The target is an SMI1/KNR4 family protein from Comamonadaceae.

Target sequence: MPFDVDDRFIDAAESDLQTRFPSTYRAAMRKRNGGAVSTPDDDWEIHPVADSSDRKRLARTLSSVVSETLVARDWPGFPQGAVAIANNGAGDLLVFMPKGEDLGAEVFAWRHDSQELDQIAADFSALS

Starting nanobody, numbered sequentially along the chain: EVQLVESGGGLVQAGGSLRLSCVASGITIRRNLMAWYRQPPGNERDWVATILLSTIAYADSVKGRFTVSRDNAKNTLYLQMNSLEPEDTATYYCWDYRDNIWGQGTLVTVSS

Backbone model:
């Protein structure tokens, strides 16, 4: 079971990515920092917000939304400004897309091999 | 290929300071979670500090005395060690979490 996470670490992730997360994502991550969700076509592992408040929390959050987004931004065809919030273990990512200076609330699936980008949810709270 | 090379170790008196460097090649340290570990003589490797952007954490035994930092232009990770104690004697390693790559280590000896 994923731990909760303090808002100060979510704020730090926003600062590191120079954006603002959708409010439903922030609310969900505050209570459950990571875990798995399912969509009709796939299962996804949620990238946690890095939590440096103690050693155990840090160790469980090393593959963070910040870390995974920075890595993904070097991949061919990864959408500019996108934030990678989950992976399916096969190279595909769930992303938020930029909307002005912030992120839009819609969740898209980015398929690494075809580089297709499909909206799969209106916001993070619609994921199970 | 990814390579990490530590330097800056040596002999120092208790209360003294040292600055360790870890020069990386084959990765961009800004984008990777990096850490310092240490291995005291005859003991297992112990975590010292972790850094990725604003995520910075220290082991309780070194808080307030050690500072991890990086120079992205030089692709170099640093560990500033102040108020050194004999218990800080160890071989110090830098570590790249993503690739699970370790440097060869640099020895720090703190004499009383």
């Amino acid at each position: 079971m994923p731990f909760d996470v303090d808002d100060r670490f979510i704020d730090a992730a926003e600062s590191d990515l120079q954006t603002r997360f959708p409010s439903t994502y922030r609310a969900a991550m505050r209570k459950r920092n990571g875990g798995a969700v399912s969509t009709p076509d796939d299962d996804w592992e949620i990238h946690p917000v890095a939590d440096s408040s103690d050693r155990k929390r840090l160790a469980r959050t090393l593959s963070s939304v910040v870390s995974e987004t920075l890595v993904a931004r070097d991949w061919p065809g990864f959408p500019q400004g996108a934030v990678a919030i989950a992976n399916n273990g096969a190279g595909d990512l769930l992303v938020f897309m930029p909307k002005g200076e912030d992120l839009g609330a819609e969740v898209f699936a980015w398929r690494h091999d075809s580089q297709e980008l499909d909206q799969i949810a209106a916001d993070f709270s619609a994921l199970s | 290929e990814v390579q990490l090379v530590e330097s800056g170790g040596g002999l120092v008196q208790a209360g003294g300071s040292l600055r360790l460097s870890c020069v990386a090649s084959g990765i961009t340290i800004r984008r990777n979670l990096m850490a310092w570990y240490r291995q005291p003589p005859g003991n297992e490797r112990d975590w010292v500090a972790t850094i990725l952007l604003s995520t910075i954490a220290y082991a309780d035994s070194v808080k307030g005395r050690f500072t991890v930092s990086r120079d992205n232009a030089k692709n170099t990770l640093y560990l500033q060690m102040n108020s050194l104690e004999p218990e800080d004697t160890a071989t110090y390693y830098c570590w790249d979490y993503r690739d699970n790559i370790w440097g060869q280590g640099t020895l720090v000896t703190v004499s009383s």

All structures here are computed, and the binding outcomes are judged from them rather than measured.

Step 1. In the binder's CDR2 loop, L53 rests against target D16 and L70, and T55 against target A50. Which better describes the modelled L53F/T55Q variant: a stronger binder than the starting design, or a weaker one?

Prediction: A much weaker one. No reliable bound arrangement emerges, so there are no new contacts to read. Both swaps add bulk that the loop may not accommodate as it sits, but neither can be blamed individually. The starting design is the running best.

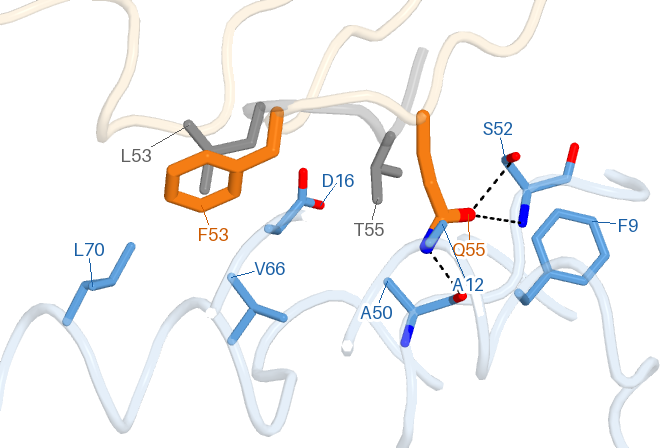
T55Q and L53F near target F9, D16, A50 and L70, with old side chains in gray, new ones in orange and target residues in blue. These views use one predicted model apiece and draw its polar contacts as dashes; some don't hold up in repeat predictions, and the text doesn't count them.

Step 2. Binder L33, in CDR1, touches target L62. In CDR2, L52 meets target S67, and L53 meets target D16 and L70. Is the L33Y/L52N/L53A variant expected to retain less affinity than the running best?

Prediction: Yes, far less. Its placement on the target becomes uncertain, and the swaps are dropped. Replacing these leucines with a larger, a more polar and a smaller side chain may disturb too much nonpolar packing at once.

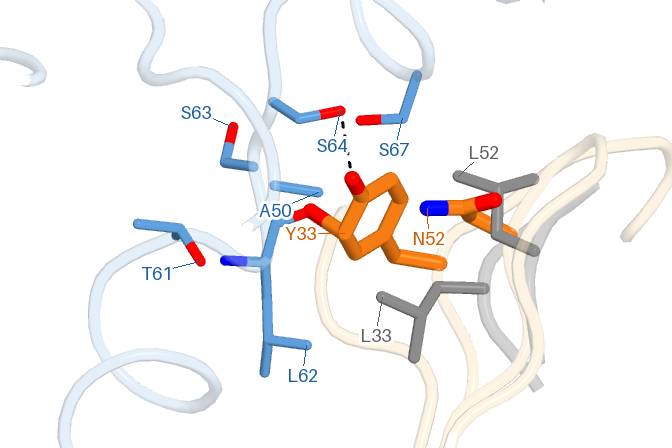
L33Y and L52N beside target A50, L62, S64 and S67.

Step 3. Binder L52, which lies against S67 on a target helix, now changes alone. Does L52Y weaken or strengthen predicted binding?

Prediction: It weakens it greatly, leaving no convincing complex. The tyrosine ring may be too large for the way this design sits on the target. The running best is unchanged.

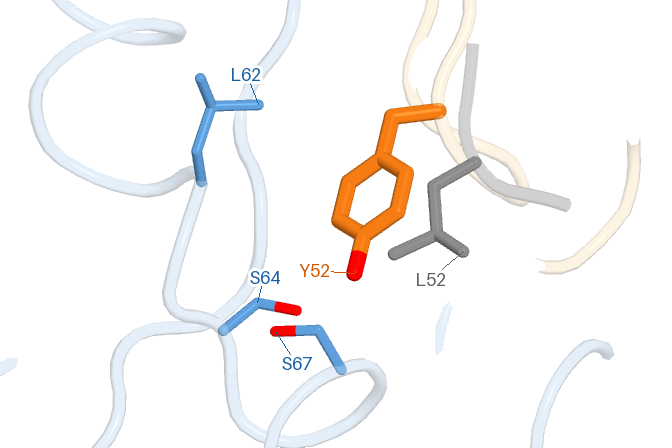
L52Y with target L62, S64 and S67.

Step 4. Binder A57, in CDR2, only grazes target S52 and L58, while Y97, in CDR3, leans on target L62. Does the modelled A57L/Y97E variant hold on to the target more tightly?

Prediction: Seemingly not; its grip loosens sharply, and no dependable pose is found. Trading an aromatic ring for a charge beside a target leucine is a plausible cost, though the swaps are not separated here. Neither is kept.

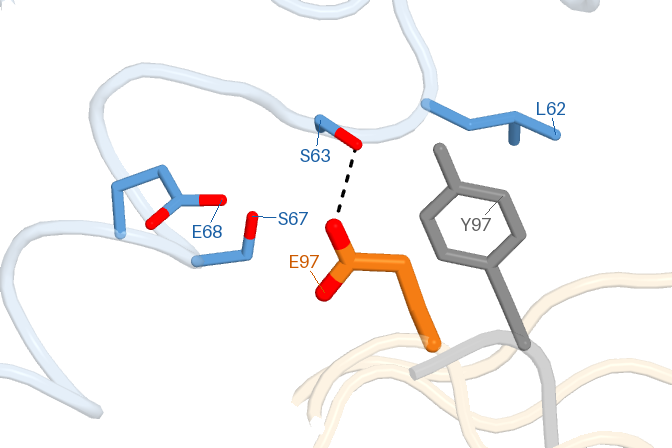
Y97E near target L62, S63, S67 and E68.

Step 5. Binder R30 and M34, in CDR1, have no lasting contact with the target, whereas binder L53 touches target D16 and L70. Answer with up, down, or flat: how does R30Y/M34I/L53F affect computed binding?

Prediction: Down, by a lot, with no trustworthy placement. This variant shares L53F with step 1, so the ring may fit the starting arrangement poorly, although M34I could also disturb the loop from within. The starting design still leads.

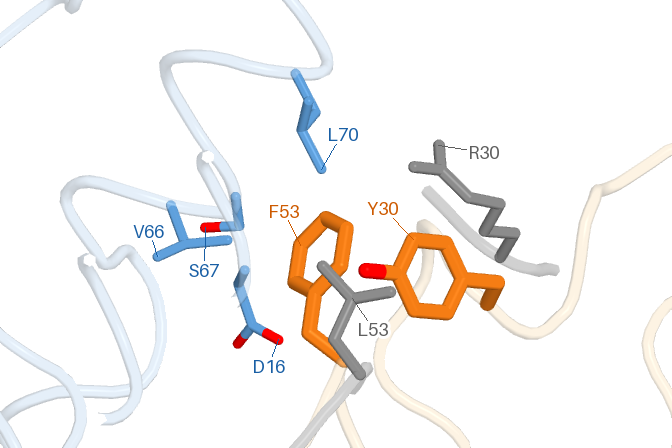
L53F and R30Y with target D16, V66, S67 and L70.

Step 6. Along the binder's CDR2, L52 touches target S67, T55 touches target A50, and A57 brushes target S52 and L58. Which better describes the modelled L52Y/T55Q/A57L variant: a stronger binder than the running best, or a weaker one?

Prediction: A stronger binder, and all three swaps are carried forward. The nanobody shifts on the target. Its Y52 lies against target A50, L58 and L62 and hydrogen bonds to S64 and S67. Binder Q55 contacts target F9 and S52, with hydrogen bonds to the S52 side chain and the backbone of A50 and S52. Binder L57 covers target S52, D54 and R55.

Elsewhere, binder L33 gains target L58 as framework residue W47 loses it, and binder L53 leaves target D16 and L70 for V66. Each swap has already appeared in a losing variant, L52Y by itself. The likely lesson is that they work together, supporting a new position in which the larger side chains have room and partners.

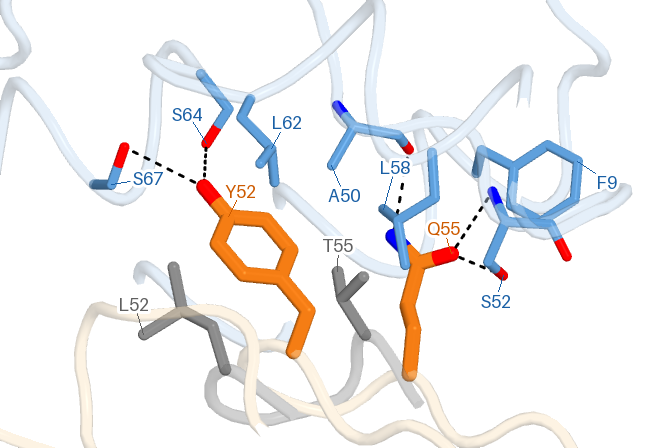
L52Y and T55Q among target F9, A50, S52, L58, L62, S64 and S67.

Step 7. Binder L57 now sits against target S52, D54 and R55. Is the L57W variant expected to retain less affinity than the running best?

Prediction: Yes, much less. The variant has no well-defined position on the target. Tryptophan's rigid double ring is probably too bulky for this spot beside the target loop, and leucine stays.

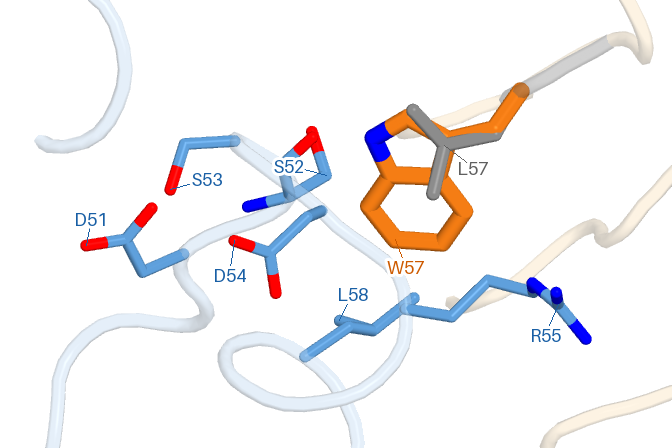
L57W laid onto the earlier design's pose, beside target D51 through R55 and L58.

Step 8. In the running best, binder R30 rests on target L70, and binder L57 on target S52, D54 and R55. Does R30M/L57E weaken or strengthen predicted binding?

Prediction: It weakens it, so both swaps are discarded. Binder M30 hardly reaches target L70. Binder E57 forms a salt bridge with target R8 and touches and hydrogen bonds to S52, but no longer covers D54 and R55. The new polar links may not repay the packing lost at the two positions.

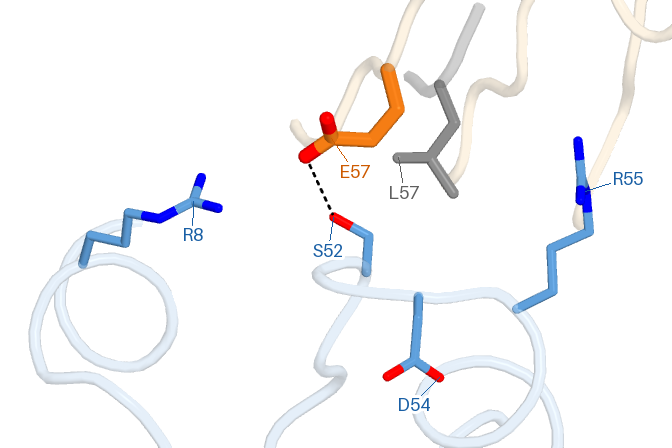
L57E with target R8, S52, D54 and R55.

Step 9. Binder Y52 presses against target A50, L58 and L62 and hydrogen bonds to S64 and S67. Does the modelled Y52F variant hold on to the target more tightly?

Prediction: Seemingly not; its grip stays similar. Binder F52 keeps the same packing but lacks the hydroxyl and its hydrogen bonds. This suggests that the ring supplies most of the position's value. With no clear gain, the running best keeps tyrosine.

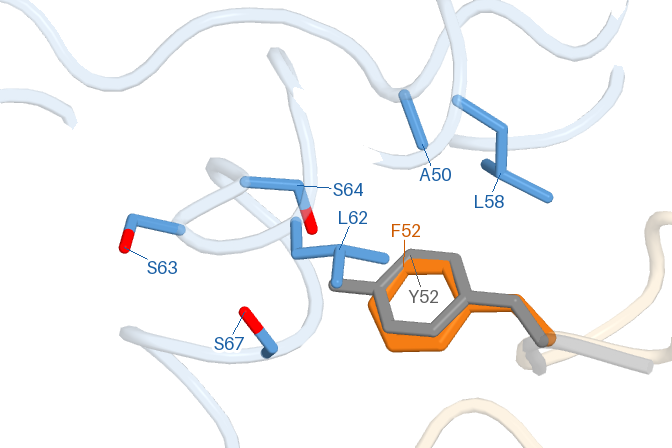
Y52F beside target A50, L58, L62, S64 and S67.

Step 10. Since the shift, binder L53 touches only target V66. Answer with up, down, or flat: how does L53F affect computed binding?

Prediction: Up, and the swap joins the running best. Binder F53 spans target D16, V66, S67 and L70, although binder Y52 loses its hydrogen bond to target S67. The broad ring seems to cover helical surface that leucine no longer reaches. The same swap belongs to losing variants in steps 1 and 5, so its value probably depends on the pose and the accompanying swaps.

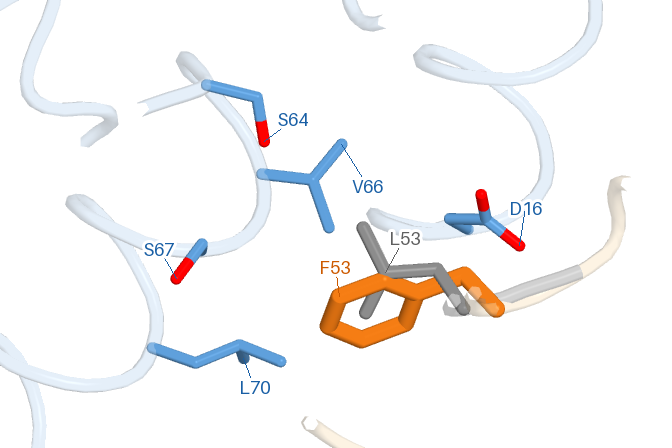
L53F with target D16, S64, V66, S67 and L70.

Step 11. Binder Y52 contacts target A50, L58 and L62, with hydrogen bonds to S64 and the L62 backbone. Binder S54 hydrogen bonds to target D16. Which better describes the modelled Y52F/S54Y variant: a stronger binder than the running best, or a weaker one?

Prediction: A far weaker one, with no credible pose, and it is set aside. Because Y52F makes little difference in step 9, suspicion falls on S54Y, which puts a large ring where a small polar group meets the target aspartate. That earlier comparison lacks F53, however, so the inference is tentative.

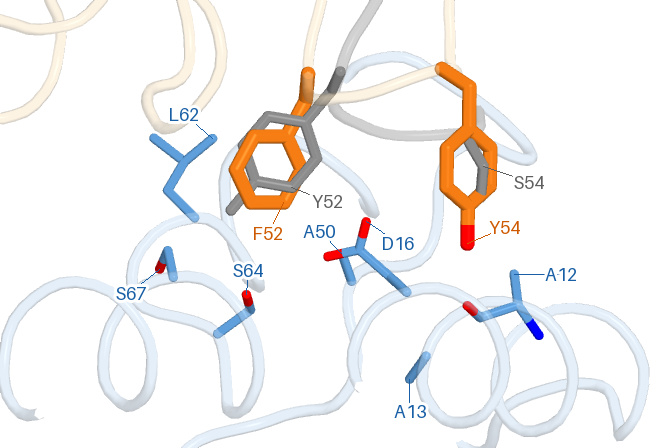
Y52F and S54Y near target A12, D16, A50, L62 and S64.

Step 12. Binder R30 skims target L70, binder F53 covers target D16, V66, S67 and L70, and binder Y97 meets target L62. Is the R30L/F53Y/Y97R variant expected to retain less affinity than the running best?

Prediction: Yes, far less, and it is not kept. Binder L30 makes no stable contact, Y53 loses target D16, and R97 still touches target L62. Binder Y52 exchanges its hydrogen bond to target S64 for one to S67, binder R31 slips off target L70, and binder Q55 loses its bond to the target S52 backbone. Added polarity beside nonpolar surfaces may unsettle the fit, but these modest changes do not fully explain so large a drop.

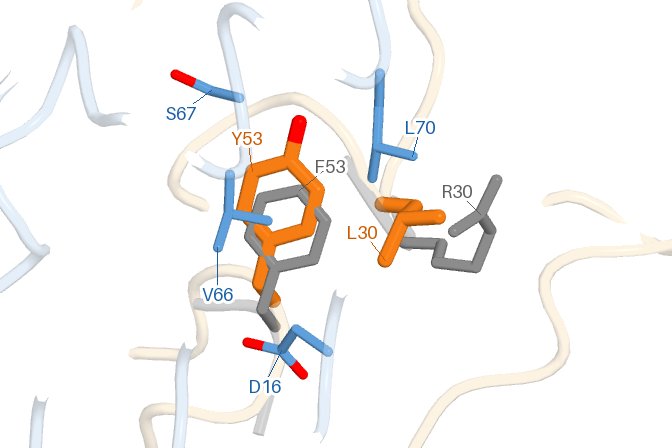
F53Y and R30L with target D16, V66, S67 and L70.

Step 13. Binder R31, in CDR1, lies on target L70 and forms a salt bridge with D74. Binder F53 spans target D16, V66, S67 and L70, and binder Y97 touches target L62. Does R31H/F53V/Y97R weaken or strengthen predicted binding?

Prediction: It weakens it severely, and no reliable complex forms. Histidine is shorter than arginine and mostly neutral, while valine covers less than phenylalanine, so both charge pairing and packing probably suffer. The running best stands.

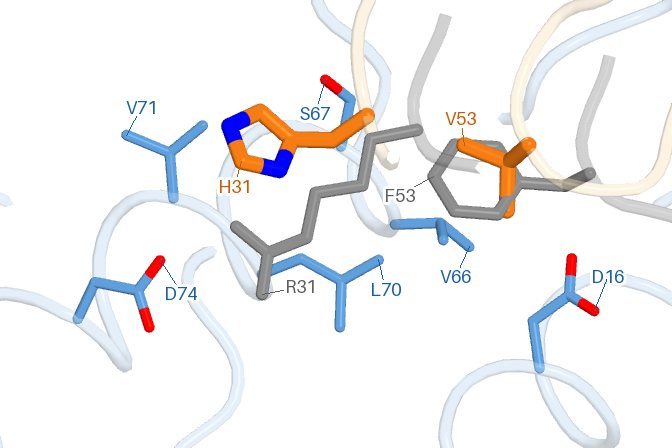
R31H and F53V near target D16, V66, L70 and D74.

Step 14. Binder Y52 sits against target A50, L58 and L62, binder S54 bonds to target D16, and binder L57 covers target S52, D54 and R55. Does the modelled Y52P/S54G/L57R variant hold on to the target more tightly?

Prediction: Seemingly not; its grip loosens drastically and its position is unresolved. Besides removing contacting groups, proline restricts the backbone and glycine frees it, which could reshape CDR2. The arginine might also be repelled by target R55. None of the swaps is retained.

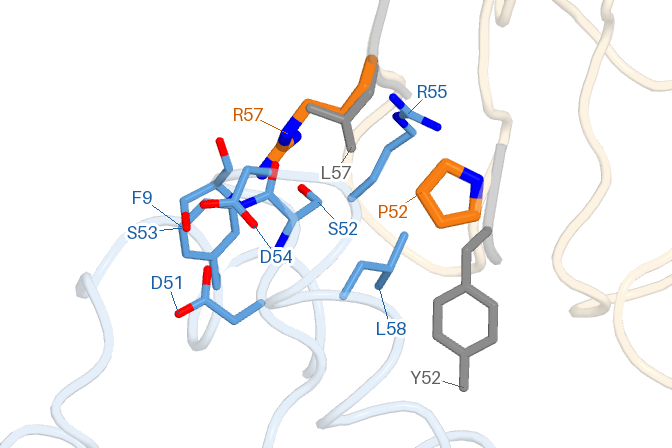
Y52P and L57R laid onto the earlier design's pose, with target F9, S52, D54, R55 and L58.

Step 15. Binder Y52 occupies the target's A50, L58 and L62 patch, and binder Y97 also touches that L62. Binder Q55 contacts target F9 and hydrogen bonds to A50 and S52. Answer with up, down, or flat: how does Y52G/Q55Y/Y97H affect computed binding?

Prediction: Steeply down, with no settled pose, so the variant is dropped. Glycine removes the ring at 52, and tyrosine is unlikely to reproduce the glutamine amide's hydrogen bonds. Each swap's share of the loss is unknown.

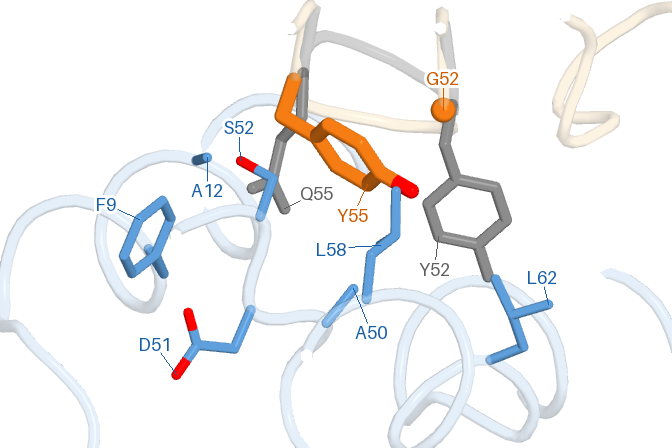
Q55Y and Y52G laid onto the earlier design's pose, near target F9, A50, S52, L58 and L62.

Step 16. Binder L33 and Y52 both rest on target L58 and L62, and the tyrosine also bonds to target S64 and the L62 backbone. Which better describes the modelled L33R/Y52F variant: a stronger binder than the running best, or a weaker one?

Prediction: A much weaker one, which cannot be placed with confidence and is discarded. Given step 9, L33R is the likelier cause, since it brings a charge against the target leucines. Still, Y52F is never tested alone with F53 present.

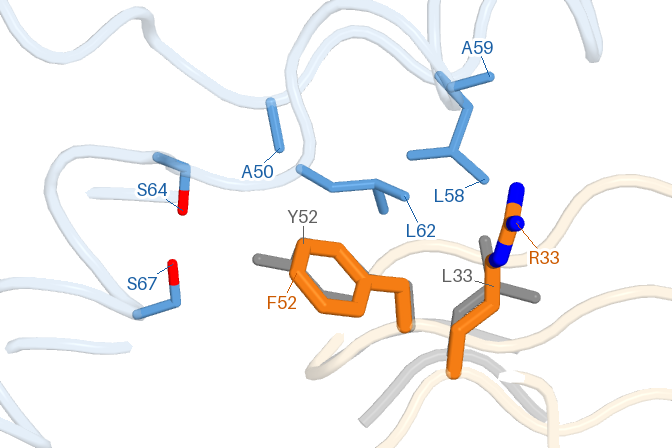
Y52F and L33R beside target A50, L58, A59 and L62.

Step 17. Binder R30 makes only glancing contact with target L70, and binder I56, in CDR2, has no consistent target partner. Is the R30Y/I56T variant expected to retain less affinity than the running best?

Prediction: No, it holds more, and it becomes the running best. Binder Y30 just brushes target L70, and T56 just brushes target S52. Such faint contacts do not explain the gain, and neither swap can take the credit alone.

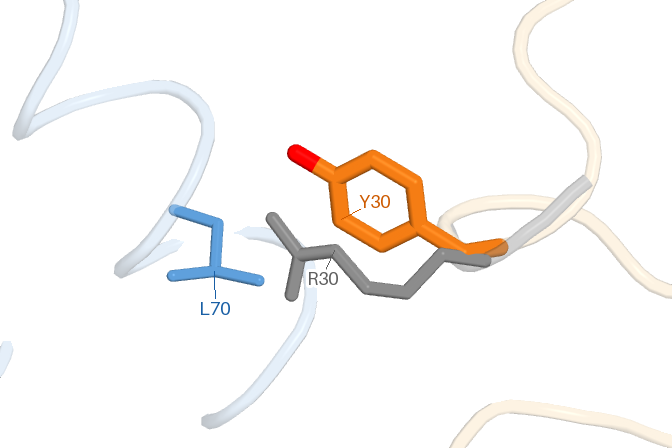
R30Y next to target L70.

Step 18. Binder L57 still lies across target S52, D54 and R55. Does L57D weaken or strengthen predicted binding?

Prediction: It weakens it greatly, and leucine is kept. Binder D57 has only a light touch on target S52. The aspartate gives up leucine's nonpolar packing, and its charge may be repelled by target D54.

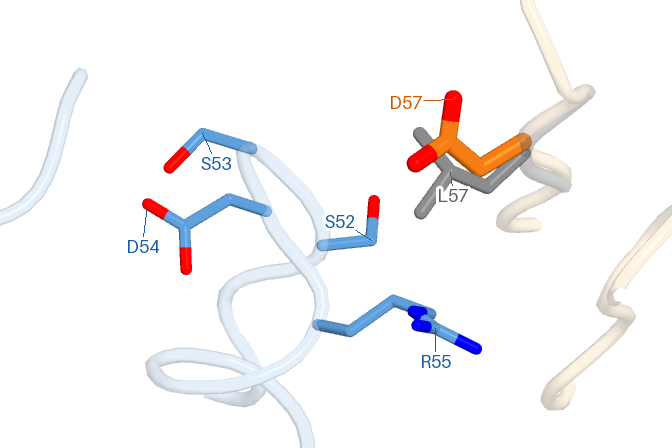
L57D with target S52, S53, D54 and R55.

The overall best is the design from step 17. It carries R30Y/L52Y/L53F/T55Q/I56T/A57L, has a confidently modelled interface, and is predicted to bind far better than the start.

Final sequence: EVQLVESGGGLVQAGGSLRLSCVASGITIYRNLMAWYRQPPGNERDWVATIYFSQTLYADSVKGRFTVSRDNAKNTLYLQMNSLEPEDTATYYCWDYRDNIWGQGTLVTVSS

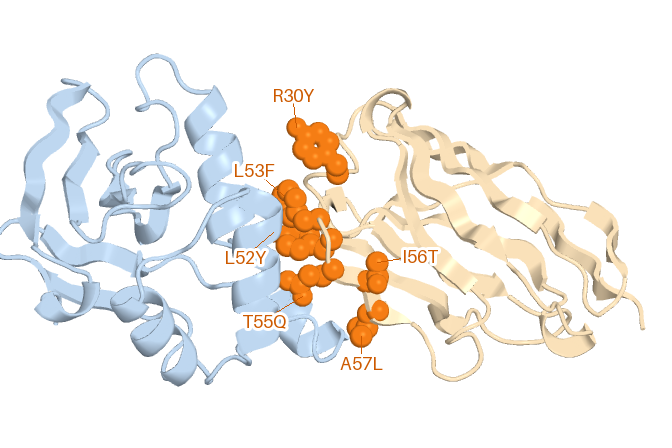
The whole final complex, with the target in pale blue, the binder in pale orange and the side chains that differ from the start as orange spheres.

For this target, the predictions favor an interface built around the binder's CDR2. Position 52 suits an aromatic ring against target A50, L58 and L62, with the hydroxyl dispensable in the one direct comparison. Glutamine at 55 hydrogen bonds to the target loop at A50 and S52 while resting on F9 and A12. A medium-sized nonpolar side chain, leucine, at 57 covers target S52, D54 and R55. These three are favored as a set, and once they are present, phenylalanine at 53 improves coverage of target D16, V66, S67 and L70.

Around them, the favored design keeps a small hydrogen-bonding serine at 54 for target D16, arginine at 31 for target D74, leucine at 33 for target L58 and L62, tyrosine at 97 for target L62, and framework W47 against target R55. The evidence here is less direct, since none of these changes alone and W47 never changes. Binder Y30 and T56 help as a pair for unclear reasons.

The predictions argue against tryptophan or an acidic residue at binder position 57 and, more tentatively, against bulk at 54, charges at 33 or 97, and small side chains at 52 or 53. They also favor trying neighboring swaps together, because a side chain that fits poorly in one pose can be central in another.